The target is hydrogenase maturation factor HypA from Desulfotomaculum sp.

Target sequence: MHETALIAEVLKTVRQSALENNLPKVTKIKLAIGKLSMALPEALIFAFQVLKKGTICEEAELEIESKEIILQCLDCTQEFRSQDYNFSCPFCARSRIKIIQGRELHIISFEGEENELGSNCGSTLIKSQ

Starting minibinder: MLLYRDGDERVAVVPVRQDGRLVVFFLRYREDADPRRPVAAQLRERVPGVDLAEALRHARRVQ

Modelled complex:
């Protein structure tokens, strides 16, 4: 995983979606980042600070929601958390597992403030969505 | 406003307006083969104050 490439794709997606929704300024972007993604939060934040410049996200903050590892044993079907990358089932000791949570690399949401129509810094014909 | 696929999931892009703010959610759900589970029942309930069934009826698909 290259954190810069991930942030570039996030910003591209957010800017396109903001345009479609007539949002001129983005103030916050929230990401889900799973512990199995191996993306480092500090590296994501650094890439964001660099790549947001000169865009509608320039003043935006990045919020990262870290997702814990949740596994399901394929033999006894019980779900359990893993913190040490130990994939052995604590109930039956077998290691046939399915990853339920922990691989997230995606956008949860973004937000911004809409322009005030009719603020009249000039004579503007108003069309809102 | 976008509905697209991401691996085994679909993503609904849902704009929500509240108090002069716009929040755009990227709601994830699995495309199930079970016809008894409507899409709205597959979404998480972590979007307070949003009528998800209404929002999904107005979402459009992107190829």
């Amino acid at each position: 995983m290259h954190e810069t490439a991930l942030i570039a794709e996030v910003l591209k997606t957010v800017r396109q979606s903001a345009l479609e929704n007539n949002l001129p300024k983005v103030t916050k972007i929230k990401l889900a980042i799973g512990k199995l993604s191996m993306a480092l939060p500090e590296a994501l934040i650094f890439a964001f600070q660099v790549l947001k410049k000169g865009t509608i996200c320039e003043e935006a903050e990045l919020e990262i929601e870290s997702k814990e590892i949740i596994l399901q044993c394929l033999d006894c079907t019980q779900e359990f958390r893993s913190q040490d990358y130990n994939f052995s089932c604590p109930f039956c000791a077998r290691s046939r597992i399915k990853i339920i949570q922990g691989r997230e690399l995606h956008i949860i949401s973004f937000e911004g403030e809409e322009n005030e129509l009719g603020s009249n810094c000039g004579s503007t014909l108003i069309k809102s969505q | 406003m976008l509905l697209y696929r991401d691996g085994d999931e679909r993503v609904a892009v849902v704009p929500v307006r509240q108090d002069g703010r716009l929040v755009v959610f990227f709601l994830r759900y699995r495309e199930d083969a079970d016809p008894r589970r409507p899409v709205a029942a597959q979404l998480r309930e972590r979007v307070p104050g949003v009528d998800l069934a209404e929002a999904l009826r107005h979402a459009r698909r992107v190829q």

All structures and binding effects here are model predictions, not experimental findings.

Step 1. What does D8->G + F25->W do to the starting design? Binder D8 lies in a loop with no stable target contact, while F25, in the second strand, rests against target S109.

Result: Predicted binding is essentially unchanged, and the starting sequence remains the working design. G8 makes no lasting contact, and W25 lies against target I108 as well as S109. The larger ring fits, but its extra reach brings no evident gain.

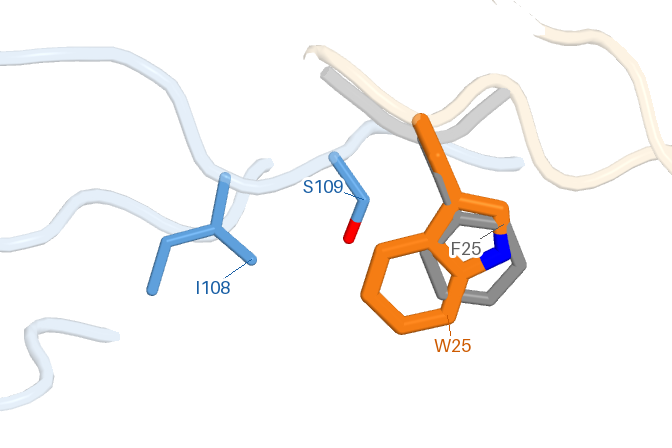
F25->W beside target I108 and S109, with the old side chain gray, the new one orange and target residues blue. Dashes in these pictures mark polar contacts in a single prediction; only those that persist from model to model count as bonds in the text.

Step 2. How does R17->E + L22->M fare? Binder R17, in the first strand, forms a salt bridge with target E114. L22, in the second, nestles against target N21, L23 and E114, and its backbone hydrogen-bonds to that of target G112.

Result: Computed binding goes down sharply, and both changes are dropped. The binder can no longer be placed reliably. Glutamate probably repels target E114 where arginine attracts it, though the more flexible methionine may also fit poorly.

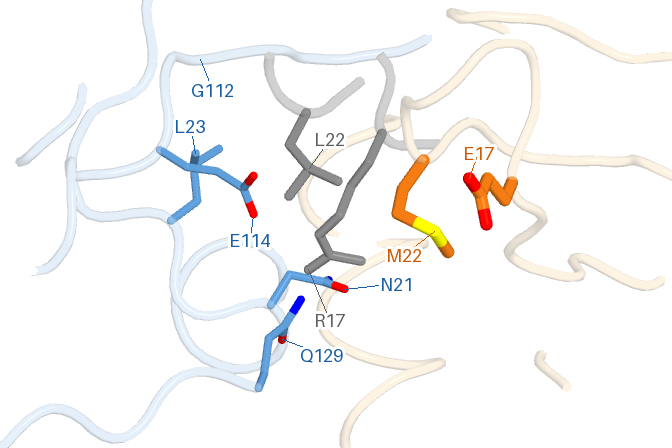
R17->E + L22->M, overlaid on the earlier pose, near target N21, L23, G112 and E114.

Step 3. What follows from M1->P + L2->A? These residues begin the binder chain, where M1 grazes target N21 and L2 grazes target E20.

Result: The pair is predicted to be neutral and is not kept. Neither P1 nor A2 stays in touch with the target, which suggests that the original glancing contacts contribute little.

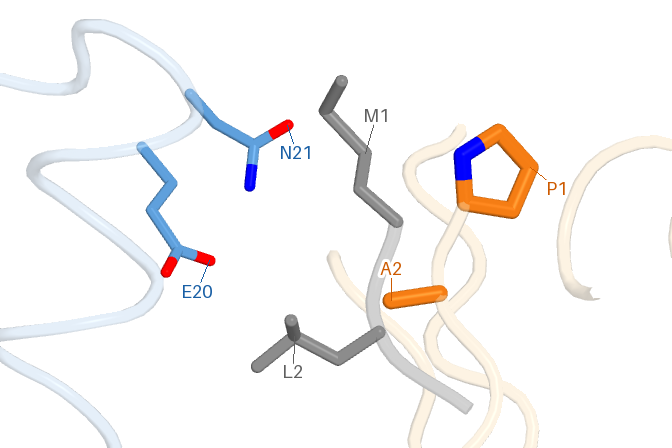
M1->P + L2->A near target E20 and N21.

Step 4. What about L2->R + F25->L? Binder L2 only brushes target E20, and the ring of F25 lies on target S109.

Result: The modelled interaction is about as strong as before, so the working design stays. The binder shifts, with R2 forming a salt bridge to target E20 and binder E45 another to target K67. L25 only skims target I108 and S109. The new charge pairs may offset the lighter packing, or may be worth little because water competes for exposed charges.

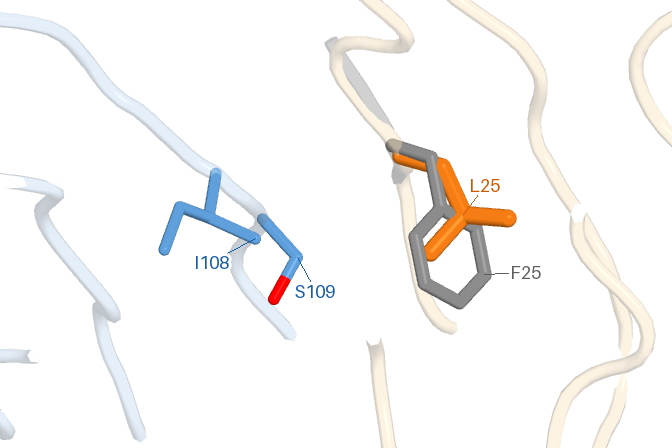
F25->L beside target I108 and S109.

Step 5. Where does R17->V + V24->I lead? Binder R17 pairs with the charge of target E114. V24, in the second strand, leans on target F110, and their backbones are hydrogen-bonded.

Result: Predicted affinity decreases, and the changes are discarded. I24 keeps both interactions with target F110 and also reaches target N21, but V17 has no stable contact. The binder moves, and its L22 loses touch with target E114. The missing salt bridge is a likely cause, although the bulkier isoleucine could also nudge the strand.

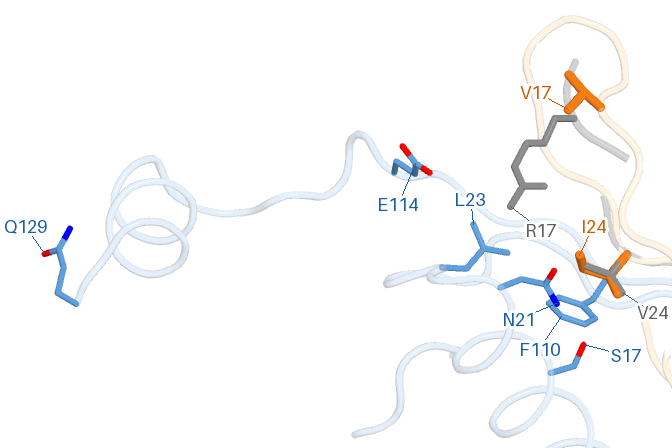
R17->V + V24->I near target N21, L23, F110 and E114.

Step 6. What is the effect of R17->Y + L22->Q? Binder R17 supplies the salt bridge to target E114. L22 sits against target N21, L23 and E114, with a backbone bond to target G112.

Result: Predicted binding is greatly reduced, and neither change is kept. No dependable arrangement of the complex emerges. Tyrosine lacks a positive charge, and glutamine puts a polar amide beside the hydrophobic target L23, so either could weaken this end of the interface.

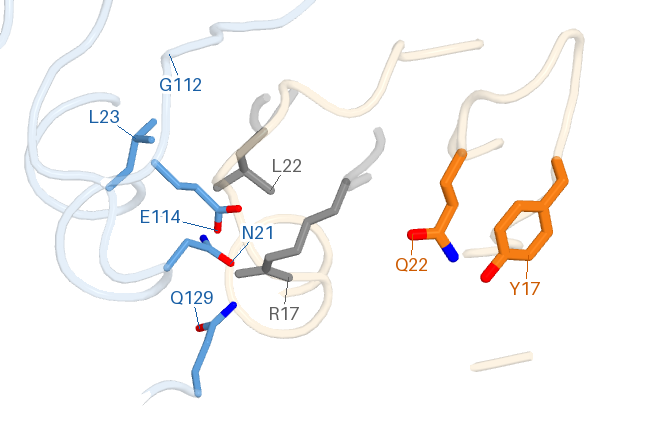
R17->Y + L22->Q, overlaid on the earlier pose, near target N21, L23, G112 and E114.

Step 7. How does the design respond to R17->E + V23->S? Binder R17 is the charge partner of target E114, and V23, in the second strand, presses against target E111.

Result: The modelled interaction gets much weaker, so the pair is set aside. The binder's position becomes uncertain. Besides the likely repulsion at position 17, serine offers less packing surface than valine and favors a strand less. Their separate effects are unknown.

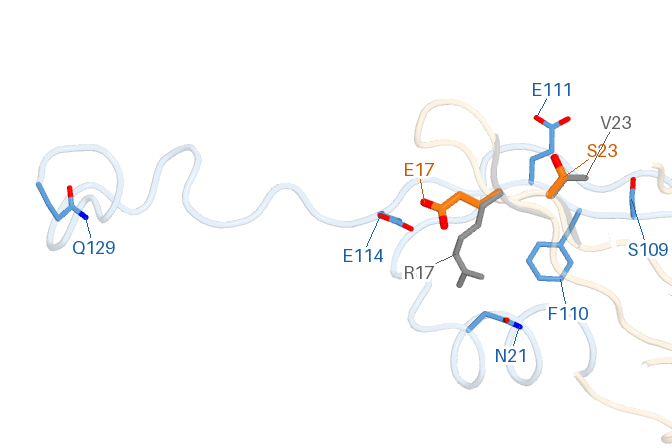
R17->E + V23->S near target F110, E111 and E114.

Step 8. What happens with R17->D + R28->T? Binder R17 bridges to target E114, while R28, farther along the second strand, lies against target H106 and hydrogen-bonds to it.

Result: The combination is predicted to be strongly deleterious and is dropped. The model finds no convincing placement. Aspartate brings negative charge toward target E114, and threonine may be too short to cover target H106, so both ends of the interface could suffer.

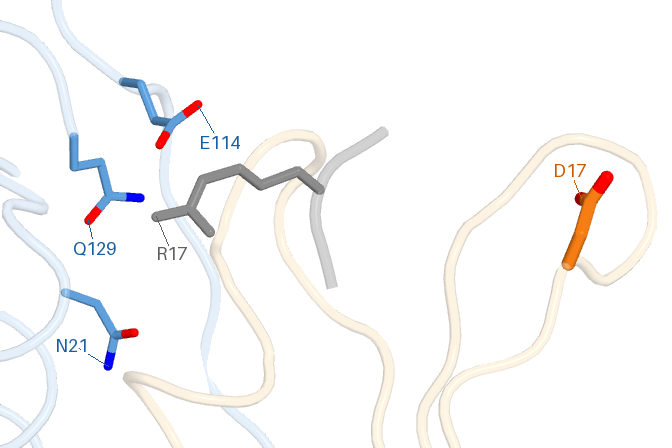
R17->D, overlaid on the earlier pose, near target N21 and E114.

Step 9. What does R17->L + F26->P do? Binder R17 has its salt bridge to target E114. F26, in the second strand, contacts target T13, I107, I108 and F110, and shares a backbone hydrogen bond with that I108.

Result: Computed binding falls steeply, and the working design stands. How the chains meet is unresolved. Leucine cannot form the salt bridge. Proline removes the aromatic ring and has no backbone NH to donate, so it probably disrupts both packing and strand pairing.

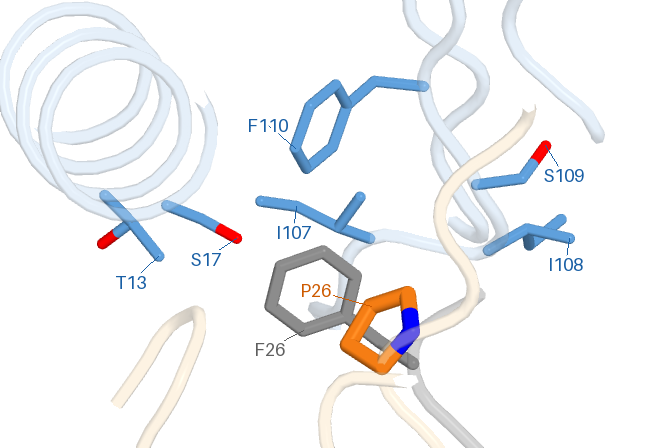
R17->L + F26->P, shown at position 26 near target T13, I107, I108 and F110.

Step 10. How does R17->E + R21->E turn out? Binder R17 pairs with target E114. R21, in the second strand, forms salt bridges with target E111 and E113 and a hydrogen bond with target T27.

Result: Predicted affinity decreases greatly, and the changes are not carried forward. No trustworthy complex is obtained. The binder now presents glutamates to a stretch of target glutamates, making charge repulsion a natural explanation.

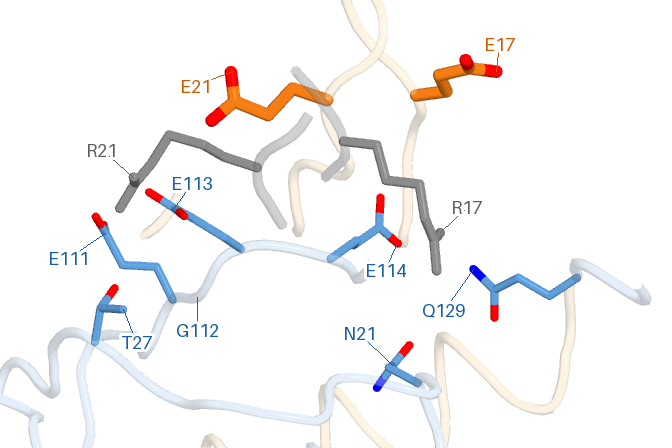
R17->E + R21->E, overlaid on the earlier pose, near target T27, E111, E113 and E114.

Step 11. What comes of V13->F + F25->E? Binder V13, in the first strand, lightly touches target S17, and F25 rests on target S109.

Result: Predicted binding is severely reduced, and both changes are discarded. The binder has no well-defined position. Since tryptophan and leucine are tolerated at position 25, a charge there may be the trouble. Phenylalanine at 13 could equally crowd the target helix.

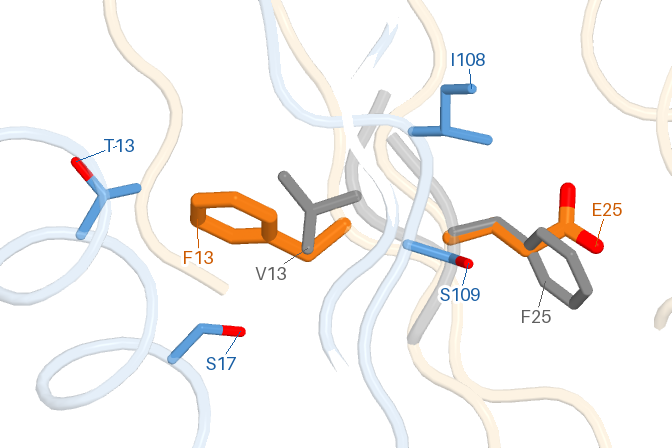
V13->F + F25->E near target T13, S17, I108 and S109.

Step 12. What is the effect of G20->A + R28->Y? Binder G20, in the loop between the first two strands, makes a backbone hydrogen bond to target E114. R28 lies against target H106 and hydrogen-bonds to it.

Result: Computed binding goes up, and this variant becomes the working design. The pose shifts, with A20 retaining the bond to target E114. Y28 rests on target H106 and hydrogen-bonds to the backbone of target I107. The ring may suit the histidine, or alanine may stiffen the loop, but neither change is tested alone.

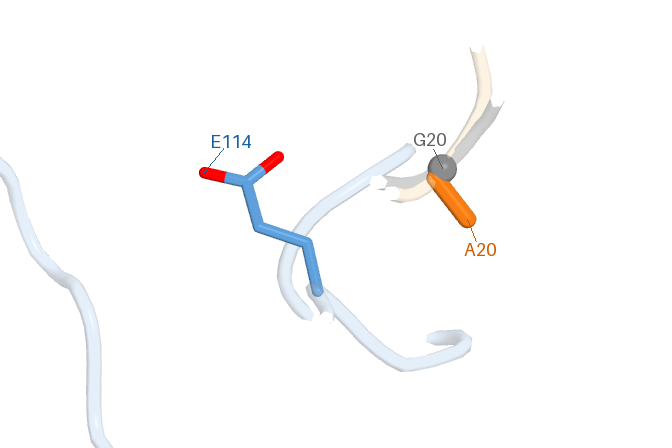
G20->A + R28->Y, shown at position 20 beside target E114.

Step 13. How does Y28->R + A59->M fare? Binder Y28 touches target H106 and bonds to the backbone of target I107. A59, in a loop near the binder's end, has no regular target contact.

Result: The modelled interaction gets far weaker, so the working design keeps Y28 and A59. The complex cannot be modelled with confidence. Arginine at 28 is compatible with the starting pose, so methionine may be disturbing the binder's own fold, though the contacts do not settle this.

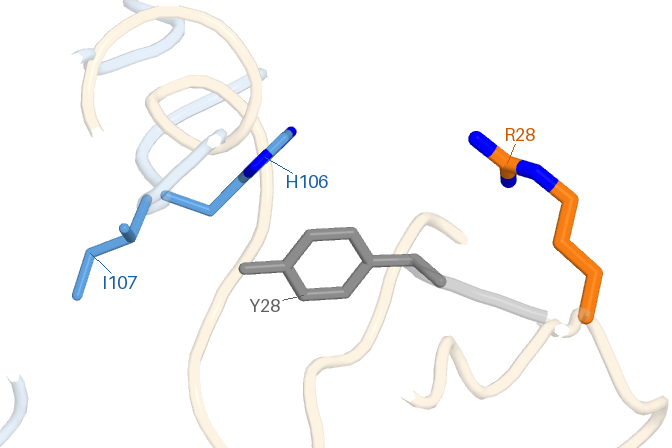
Y28->R, overlaid on the earlier pose, beside target H106 and I107.

Step 14. What happens with R5->P + Y28->R? In the working design, binder R5, in the opening loop, lies against target H106. Y28 also touches that histidine and bonds to the backbone of target I107.

Result: Predicted affinity increases, and the variant becomes the working design, carrying P5, A20 and R28. P5 has no lasting target contact, while R28 rests on target H106. Binder L3 now settles against target E9, V10 and I107. Proline may shape the loop so that this leucine reaches a largely hydrophobic patch. The outcome also suggests that R28 alone does not explain the loss in step 13.

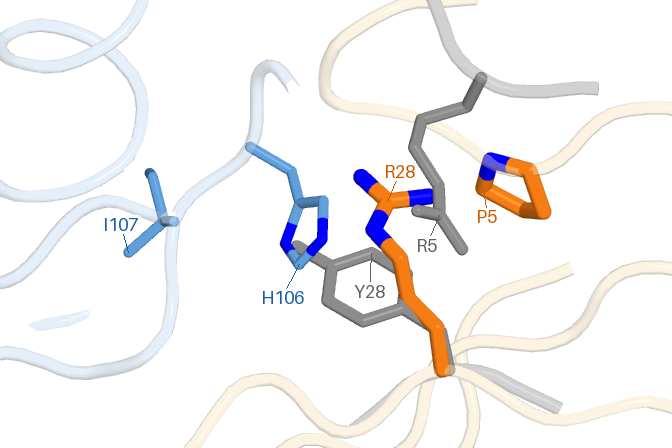
R5->P + Y28->R near target H106 and I107.

Step 15. What does Y4->K + Q18->L do? Binder Y4, in the opening loop, just brushes target E9 and T13. Q18, in the first strand, makes no stable target contact.

Result: Computed binding holds about level, and the changes are not adopted. Neither K4 nor L18 engages the target steadily, although binder L3 gains contact with target T13. Both positions seem peripheral, and the lysine forms no lasting salt bridge with target E9.

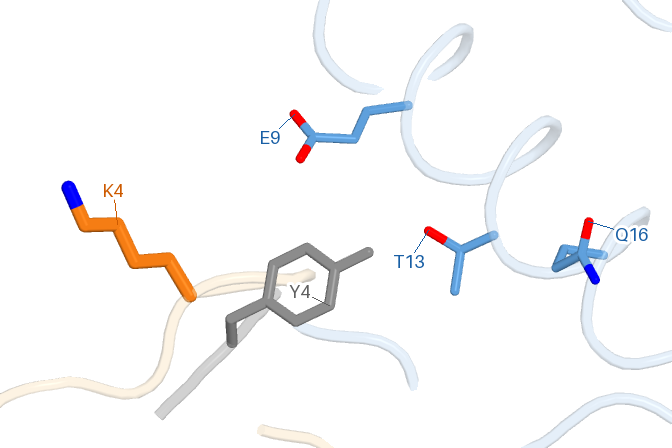
Y4->K near target E9, T13 and Q16.

Step 16. What follows from Y4->K + A20->G? Binder Y4 grazes target E9 and T13, and the backbone of A20 hydrogen-bonds to that of target E114.

Result: The pair is predicted to be neutral, leaving the working design as it is. K4 again finds no steady partner, and G20 preserves the backbone bond. Binder L2 gains contact with target E9 as L3 loses target V10. The methyl group at 20 seems to matter little here, as expected for a backbone contact.

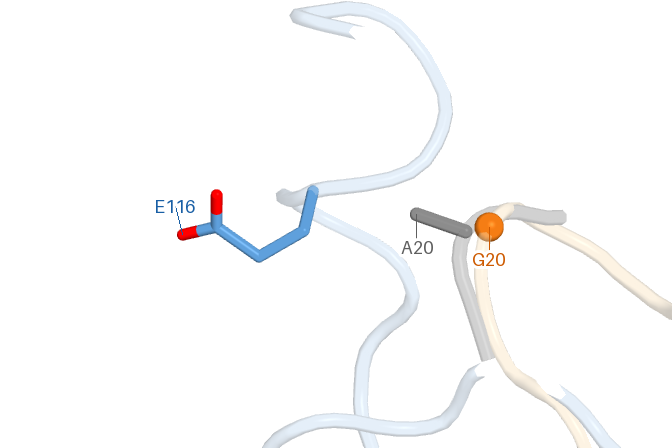
A20->G near target E116.

The best design overall comes from step 14 and differs from the start by R5->P + G20->A. Its interface is modelled with confidence, and its predicted binding is greatly improved over the start.

Final sequence: MLLYPDGDERVAVVPVRQDARLVVFFLRYREDADPRRPVAAQLRERVPGVDLAEALRHARRVQ

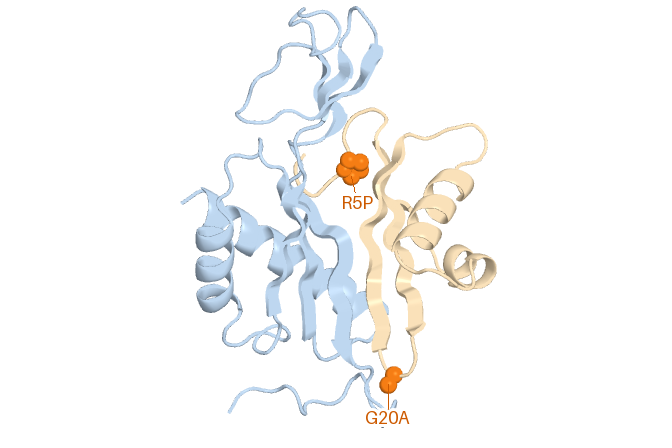
The whole final complex, with the target pale blue, the binder pale orange and side chains that differ from the start as orange spheres.

The predictions favor a binder that pairs with the target's strand, with backbone hydrogen bonds from binder positions 20, 22, 24 and 26 to target E114, G112, F110 and I108. Hydrophobic side chains line this pairing: binder L22 meets target L23, V24 meets target F110, and F26 meets target T13, I107 and F110. Binder L3 extends the packing to target V10 and I107, perhaps helped by proline at 5.

Positive charge is favored at binder R17 and R21, facing target E114 and E111. Every variant lacking R17 has lower predicted binding, though each carries a second change. Binder R46 and R60 add salt bridges to target E65 and E20, but are never varied. Position 28 accepts arginine or tyrosine against target H106, position 25 accepts phenylalanine, tryptophan or leucine, and position 20 takes glycine or alanine.

The predictions argue against acidic residues facing the target's glutamates and against proline within the pairing strand. With less certainty, they also disfavor polar replacements at binder 22, 23 and 25, and added bulk at 13 or 59.